Scientist: A tryptophan on a strand stands out in this site, among other aromatic and aliphatic side chains. The target is a bacterial restriction endonuclease domain-containing protein, and its partner is a 74-residue minibinder.

Target: MAATFAHESIPRQAAVPRSVDELLALDVPTLERLYREARVPAIQEVKGNLVGRMLPAPAAHPAVQDAMRAFARQSFFPWRGKTFAPRDAHGGEGWNRVFSDKNLWFRFTTSIGPSRAGAFDALHLDYDHPENPFFIRAIQDEIRTVAPGLWLGQAWLVLGGKPSLGENGRAWLALYFALQNP

Starting binder: NEKAKKNLKEIQELVAKMVIAFGKGDFDELEKLWKKLKKVVSDFLDNVGGDKELMKELNDALTKLAFTLAQLQI

Structure prediction before any mutation:
């Protein structure tokens, strides 16, 4: 019989994550719930040099998820985060910081639109631009606000159709990631 | 479905080769494999008929590829 103490689970509401490290400690079902319960960020609220953290792949075996968590903690992990430069309330652009805070790679453009994860909106990061390598152009990110200055993200791999926003089709949720204000 | 299973085996082999190509920095080979992967995934999806176990195996294979790529951007 289901445990009634599940509703005693104060942590469901009281355990609001405050950092990328706290998000990294969470299991995938909790990350999925947090993403669903989060809010859509305004374009202009996401700006500047955000600290990033790779989170586990939801489809991976739990042992692989644990290995991903351990790897993401390593100081030599090459991805540092993302830099956002909103242009107005409707969109902007950004880059990934890889290997160095000065290496701005893989430009994306931002917009608000329907999430791939459910019946709600997200801030989308569209990598489908000619200057990006073909394997980067297949990636479509989205983020949602889980707490002030803390965002939970989903990286989707799109192998069918055009990867740009608005195309439904062959997209797979590859992994979660987290961003926070420094 | 036998066609979907054949497609899946080919996808798994392609992903393994792509991980190796990425690690070597052989991006010409990676691009060739990528083009093949897109075709075979399309064929798999046409053949799989909603088989949830085969879809899980596809997701597992694509997760390996995504993890490899994620080291450069997420």
């Amino acid at each position: 019989m289901a445990a009634t103490f599940a509703h005693e689970s104060i942590p469901r509401q009281a355990a609001v994550p405050r950092s990328v490290d706290e998000l990294l400690a969470l299991d995938v079902p909790t990350l999925e719930r947090l993403y669903r319960e989060a809010r859509v960020p305004a374009i202009q609220e996401v700006k500047g040099n955000l600290v990033g953290r790779m989170l586990p792949a939801p489809a991976a075996h739990p042992a692989v998820q644990d290995a991903m968590r351990a790897f993401a903690r390593q100081s030599f992990f090459p991805w540092r985060g993302k830099t956002f430069a909103p242009r107005d309330a409707h969109g902007g652009e950004g880059w990934n910081r890889v290997f160095s805070d000065k290496n701005l790679w893989f430009r994306f453009t931002t917009s608000i639109g329907p999430s791939r994860a459910g019946a709600f909106d997200a801030l989308h990061l569209d990598y489908d631009h000619p200057e990006n390598p073909f394997f980067i152009r297949a990636i479509q990110d989205e983020i949602r606000t889980v707490a002030p200055g803390l965002w939970l993200g989903q990286a989707w791999l799109v192998l069918g159709g055009k990867p740009s926003l608005g195309e439904n089709g062959r997209a797979w949720l590859a992994l979660y990631f987290a961003l926070q204000n420094p | 479905n036998e066609k979907a299973k054949k497609n899946l085996k080919e996808i798994q082999e392609l992903v393994a080769k792509m991980v190796i190509a990425f690690g070597k920095g052989d991006f010409d080979e990676l691009e060739k494999l990528w083009k093949k992967l897109k075709k075979v995934v399309s064929d798999f999806l046409d053949n799989v008929g909603g088989d949830k176990e085969l879809m899980k195996e596809l997701n597992d294979a694509l997760t390996k590829l995504a993890f490899t790529l994620a080291q450069l951007q997420i």

Colleague: None of these binders has been made or tested, so structures and binding effects alike are predictions. Each variant is compared with the reference, the best design so far.

Scientist: True or false: relative to the starting binder, E31D in helix 2 would favor binding.

Colleague: True, by a large predicted margin. The glutamate rests against target F134. Aspartate keeps that contact, adds P133 and hydrogen bonds to the target backbone at F134 and F135. The charge is the same, so the shorter side chain probably positions it better. E31D is carried forward.

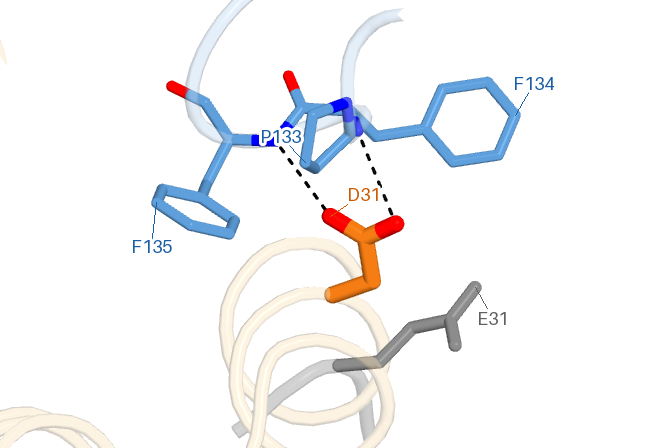
E31D beside target P133, F134 and F135, with the old side chain gray, the new one orange and target residues blue. Dashes in these pictures mark polar contacts in a single prediction; the description keeps to bonds found in a majority of the models.

Scientist: Is the A70L variant, in helix 3, worse at binding than the reference?

Colleague: Yes, it is predicted to be far worse. Alanine sits against target M54, whereas leucine meets I139 and L175, and binder D31 loses its hydrogen bond to target F134. The extra bulk may shift the whole binder. A70 stays.

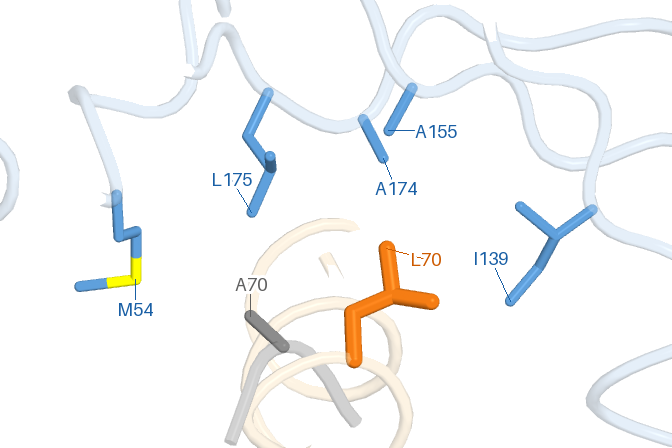
A70L with target M54, I139 and L175.

Scientist: Is binding lower or higher after I74V, at the binder's C-terminus?

Colleague: Neither; it is predicted to be essentially the same. Isoleucine lies against target W79, L175 and F177, and its backbone hydrogen bonds to K82. Valine only grazes target residues such as K82, Y127 and I139. The contacts don't explain why that costs so little. The reference keeps I74.

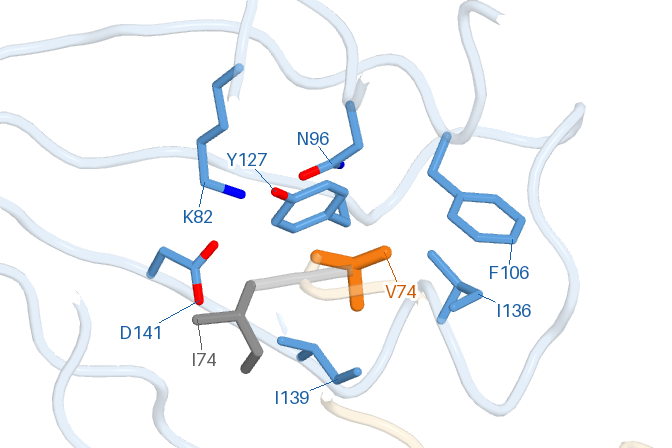
I74V with target K82, N96, Y127, I139 and D141.

Scientist: Is N59P, in helix 3, worth synthesizing if I want tighter binding?

Colleague: No, it is expected to bind far worse. Asparagine touches target A59 and hydrogen bonds to W172, that strand tryptophan. With proline, the binder cannot be placed reliably. Proline lacks the polar side chain and may also distort the helix.

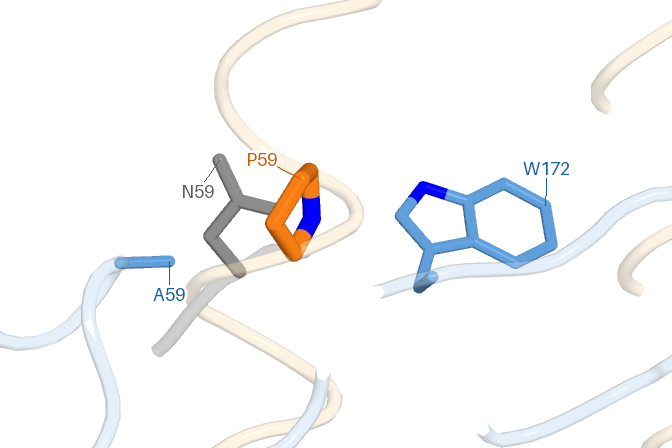
N59P with target A59 and W172.

Scientist: Could L72Y, at the end of helix 3, weaken the interaction?

Colleague: Yes, the prediction is weaker binding. Leucine nestles against target F99, W105 and F106, and tyrosine loses F106. A hydrogen bond appears between binder Q73 and target Y127, but the larger, more polar ring seems to suit this aromatic patch less well. L72 stays.

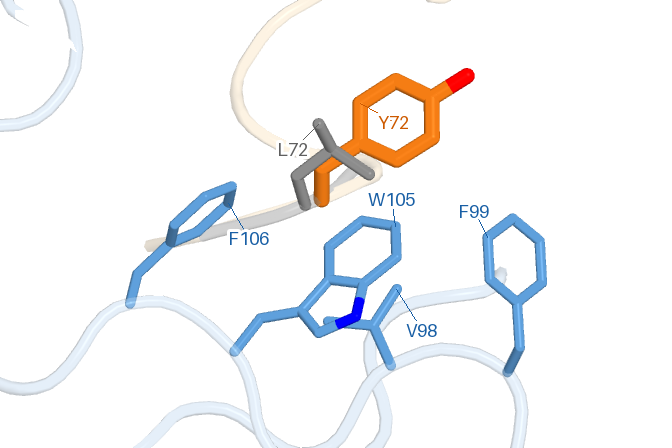
L72Y with target F99, W105 and F106.

Scientist: Quick sanity check on D31I: gain, loss, or wash?

Colleague: A large predicted loss. No dependable bound arrangement emerges, so the new contacts are unknown. Isoleucine's side chain cannot make aspartate's hydrogen bonds to the backbone of target F134 and F135, which suggests that they help anchor helix 2.

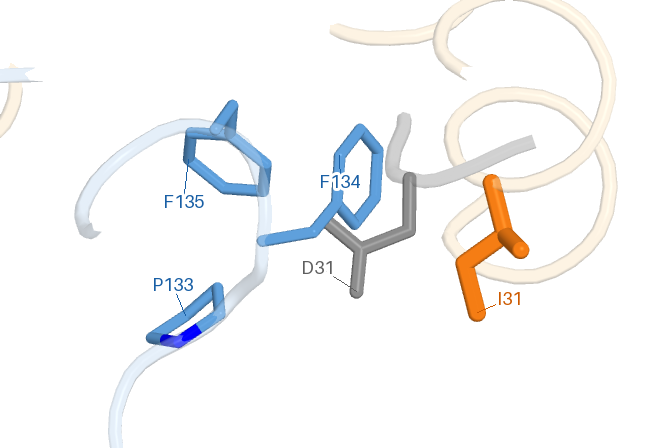
D31I with target P133, F134 and F135.

Scientist: True or false: S42Y, in helix 2, would favor binding.

Colleague: False; it is predicted to disfavor binding. Serine just brushes target R170. Tyrosine reaches target L159 and G160, lying against them and hydrogen bonding to their backbone. Those contacts look useful and leave the loss unexplained. S42 stays.

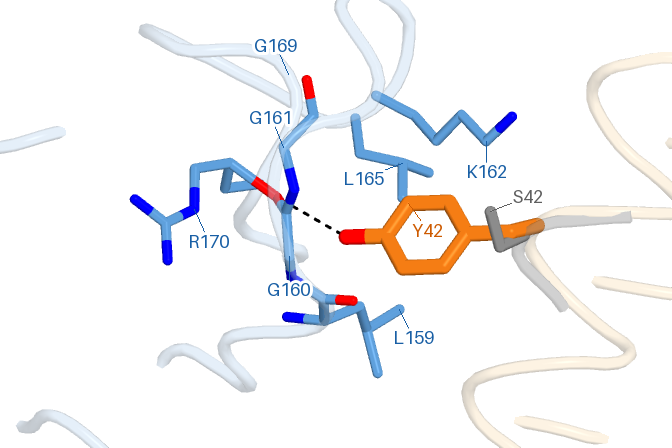
S42Y with target L159, G160 and R170.

Scientist: Does the I74W variant bind worse than the reference?

Colleague: Yes, far worse as modelled. Tryptophan contacts target I139 but gives up W79, L175, F177 and the backbone hydrogen bond to K82. Binder Q71 also leaves target F77. Since valine sheds contacts here without penalty, the likelier problem is bulk displacing the binder's tail.

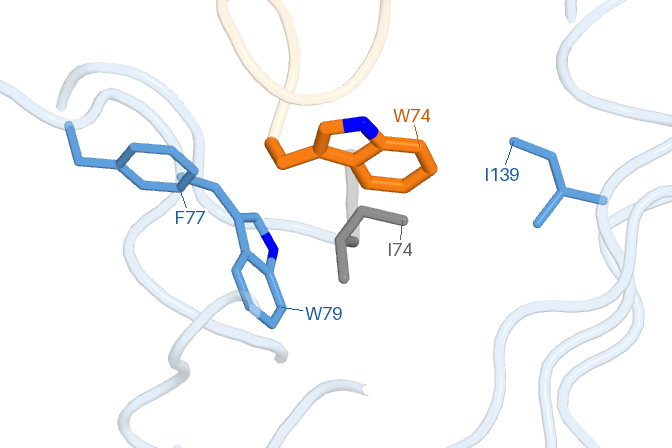
I74W with target F77, W79 and I139, the old binder overlaid on the new pose.

Scientist: Is binding lower or higher after N59V?

Colleague: Much lower, in the prediction. Valine touches target W172 but cannot hydrogen bond to it, and the contact with target A59 goes. Binder V41 and L62 now meet target L159, apparently without making up the difference.

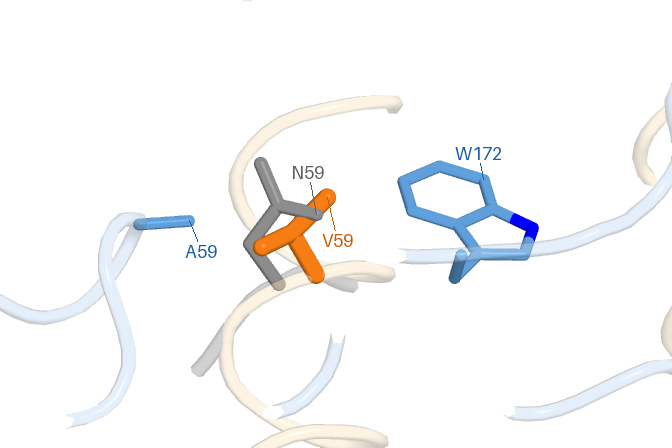
N59V with target A59 and W172.

Scientist: Would L58Y, in helix 3, be worth making for tighter binding?

Colleague: Yes, likely; predicted binding improves. Leucine has no consistent target contact in the reference, and tyrosine only skims target L159 and W172. Elsewhere, binder V41 gains target L159, and binder Q73 hydrogen bonds to target Y127. The benefit may be indirect, through how the helices settle. L58Y joins the reference.

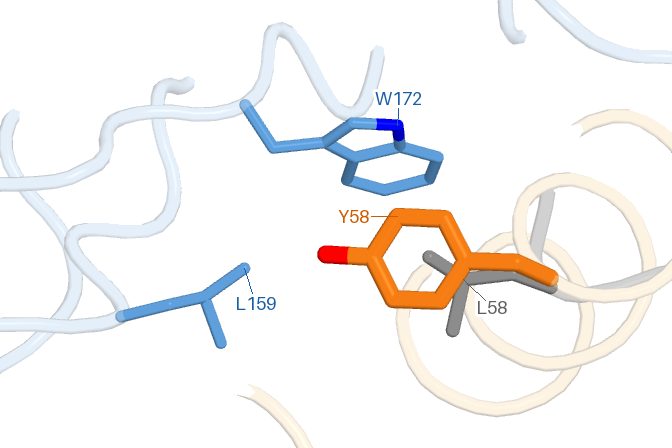
L58Y with target L159 and W172.

Scientist: Could K38F, in helix 2, weaken the interaction?

Colleague: Yes, it is expected to. Lysine leans on target L159, and phenylalanine adds F134, A138 and V158. However, binder W34 loses target L159, and binder F27 loses target F106. The ring may win its contacts at their expense. K38 stays.

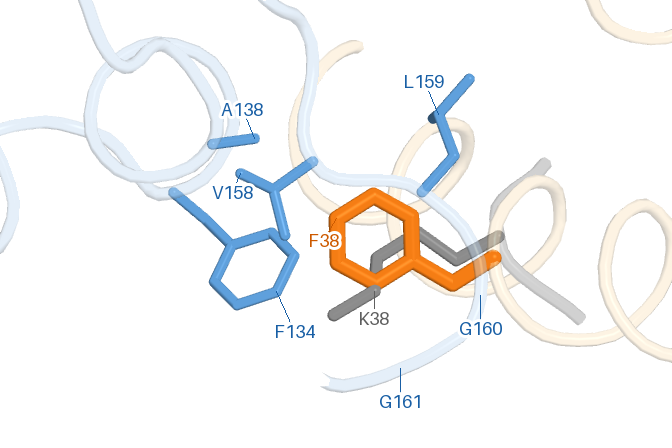
K38F with target F134, A138, V158 and L159.

Scientist: And D46E, further along that helix: gain, loss, or wash?

Colleague: A predicted wash. Aspartate forms a salt bridge with target R170, while the longer glutamate finds no lasting partner. That bridge seems to contribute little, as is common when water competes for the charges. The reference keeps D46.

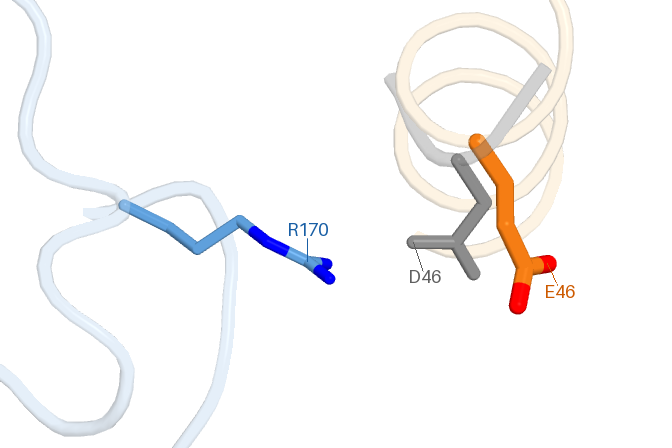
D46E with target R170.

Scientist: True or false: the replacement N59I would favor binding.

Colleague: False; computed binding is far worse. Isoleucine touches both target A59 and W172, yet has no hydrogen bond to offer. Proline, valine and isoleucine all remove that bond, making it a plausible common cause, although none of them is an ideal helix residue either.

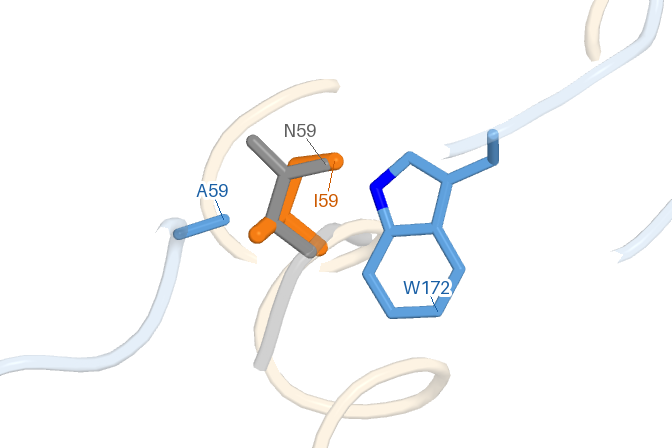
N59I with target A59 and W172.

Scientist: Is the Q73A variant, in the binder's tail, worse at binding than the reference?

Colleague: No, it is predicted to be better. Glutamine presses against target N96, F106, Y127, I136 and I139 and hydrogen bonds to Y127. Alanine touches them only lightly. Binder L69 gains target L157, while binder Q71 loses target F71. Perhaps fitting an amide into this largely nonpolar spot costs more than its hydrogen bond returns. Q73A is carried forward.

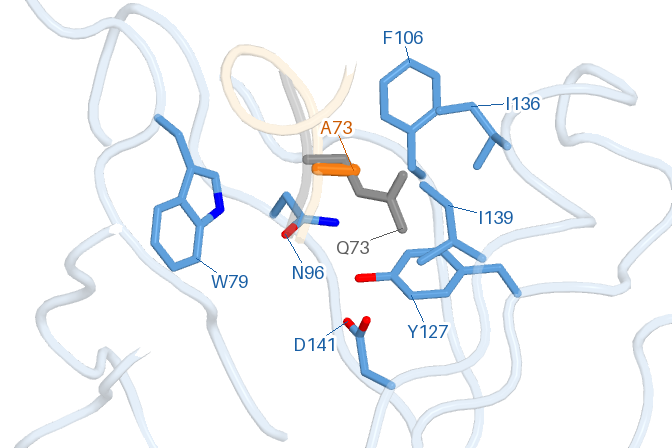
Q73A with target N96, F106, Y127, I136 and I139.

Scientist: Is binding lower or higher after L69M, in helix 3?

Colleague: Neither; the predictions are comparable. Both side chains contact target F135 and L157, and methionine adds I139. Nearby contacts come and go, with binder L72 trading target F106 for F99. Either hydrophobic chain appears to serve, and L69 stays.

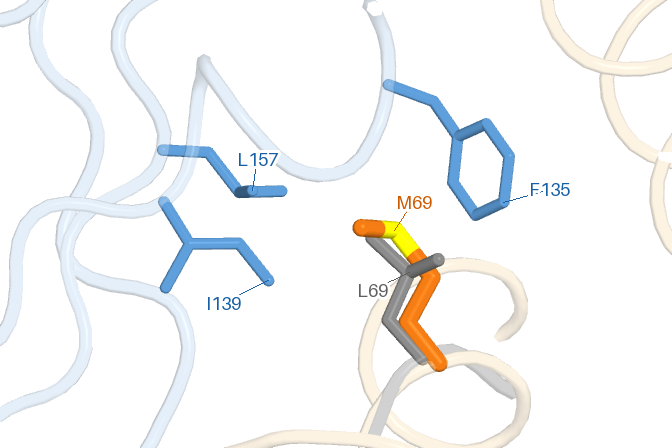
L69M with target F135, I139 and L157.

Scientist: Which design comes out best overall?

Colleague: The one carrying E31D, L58Y and Q73A. It is predicted to bind far better than the start, and its interface is modelled with confidence.

Final binder: NEKAKKNLKEIQELVAKMVIAFGKGDFDELDKLWKKLKKVVSDFLDNVGGDKELMKEYNDALTKLAFTLAQLAI

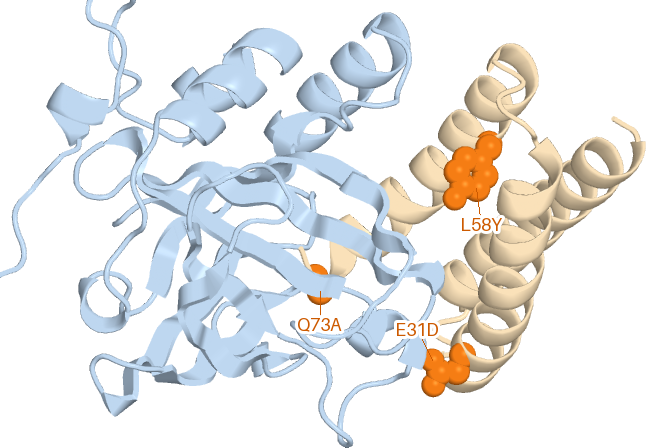
The whole final complex, with the target pale blue, the binder pale orange and side chains that differ from the start as orange spheres.

Scientist: So what does this target want from a binder?

Colleague: The predictions favor a broad hydrophobic face with well-placed polar anchors. On helix 2, binder F27, L30 and W34 cover the target's patch around F134 and F135. On helix 3, binder L62 and A66 meet target W172, binder F67 meets target M54 and F71, and binder L72 meets target W105 and F106. The favored anchors are aspartate at binder position 31, for the target backbone at F134 and F135, and asparagine at 59, for target W172.

Elsewhere on the binder, the predictions prefer tyrosine at 58 and little alanines at 70 and 73. They accept leucine or methionine at 69, isoleucine or valine at 74, and either acidic residue at 46. They disfavor nonpolar replacements at the anchors, leucine at 70, and the aromatic rings tried at 38, 42, 72 and 74, even where a ring adds contacts of its own.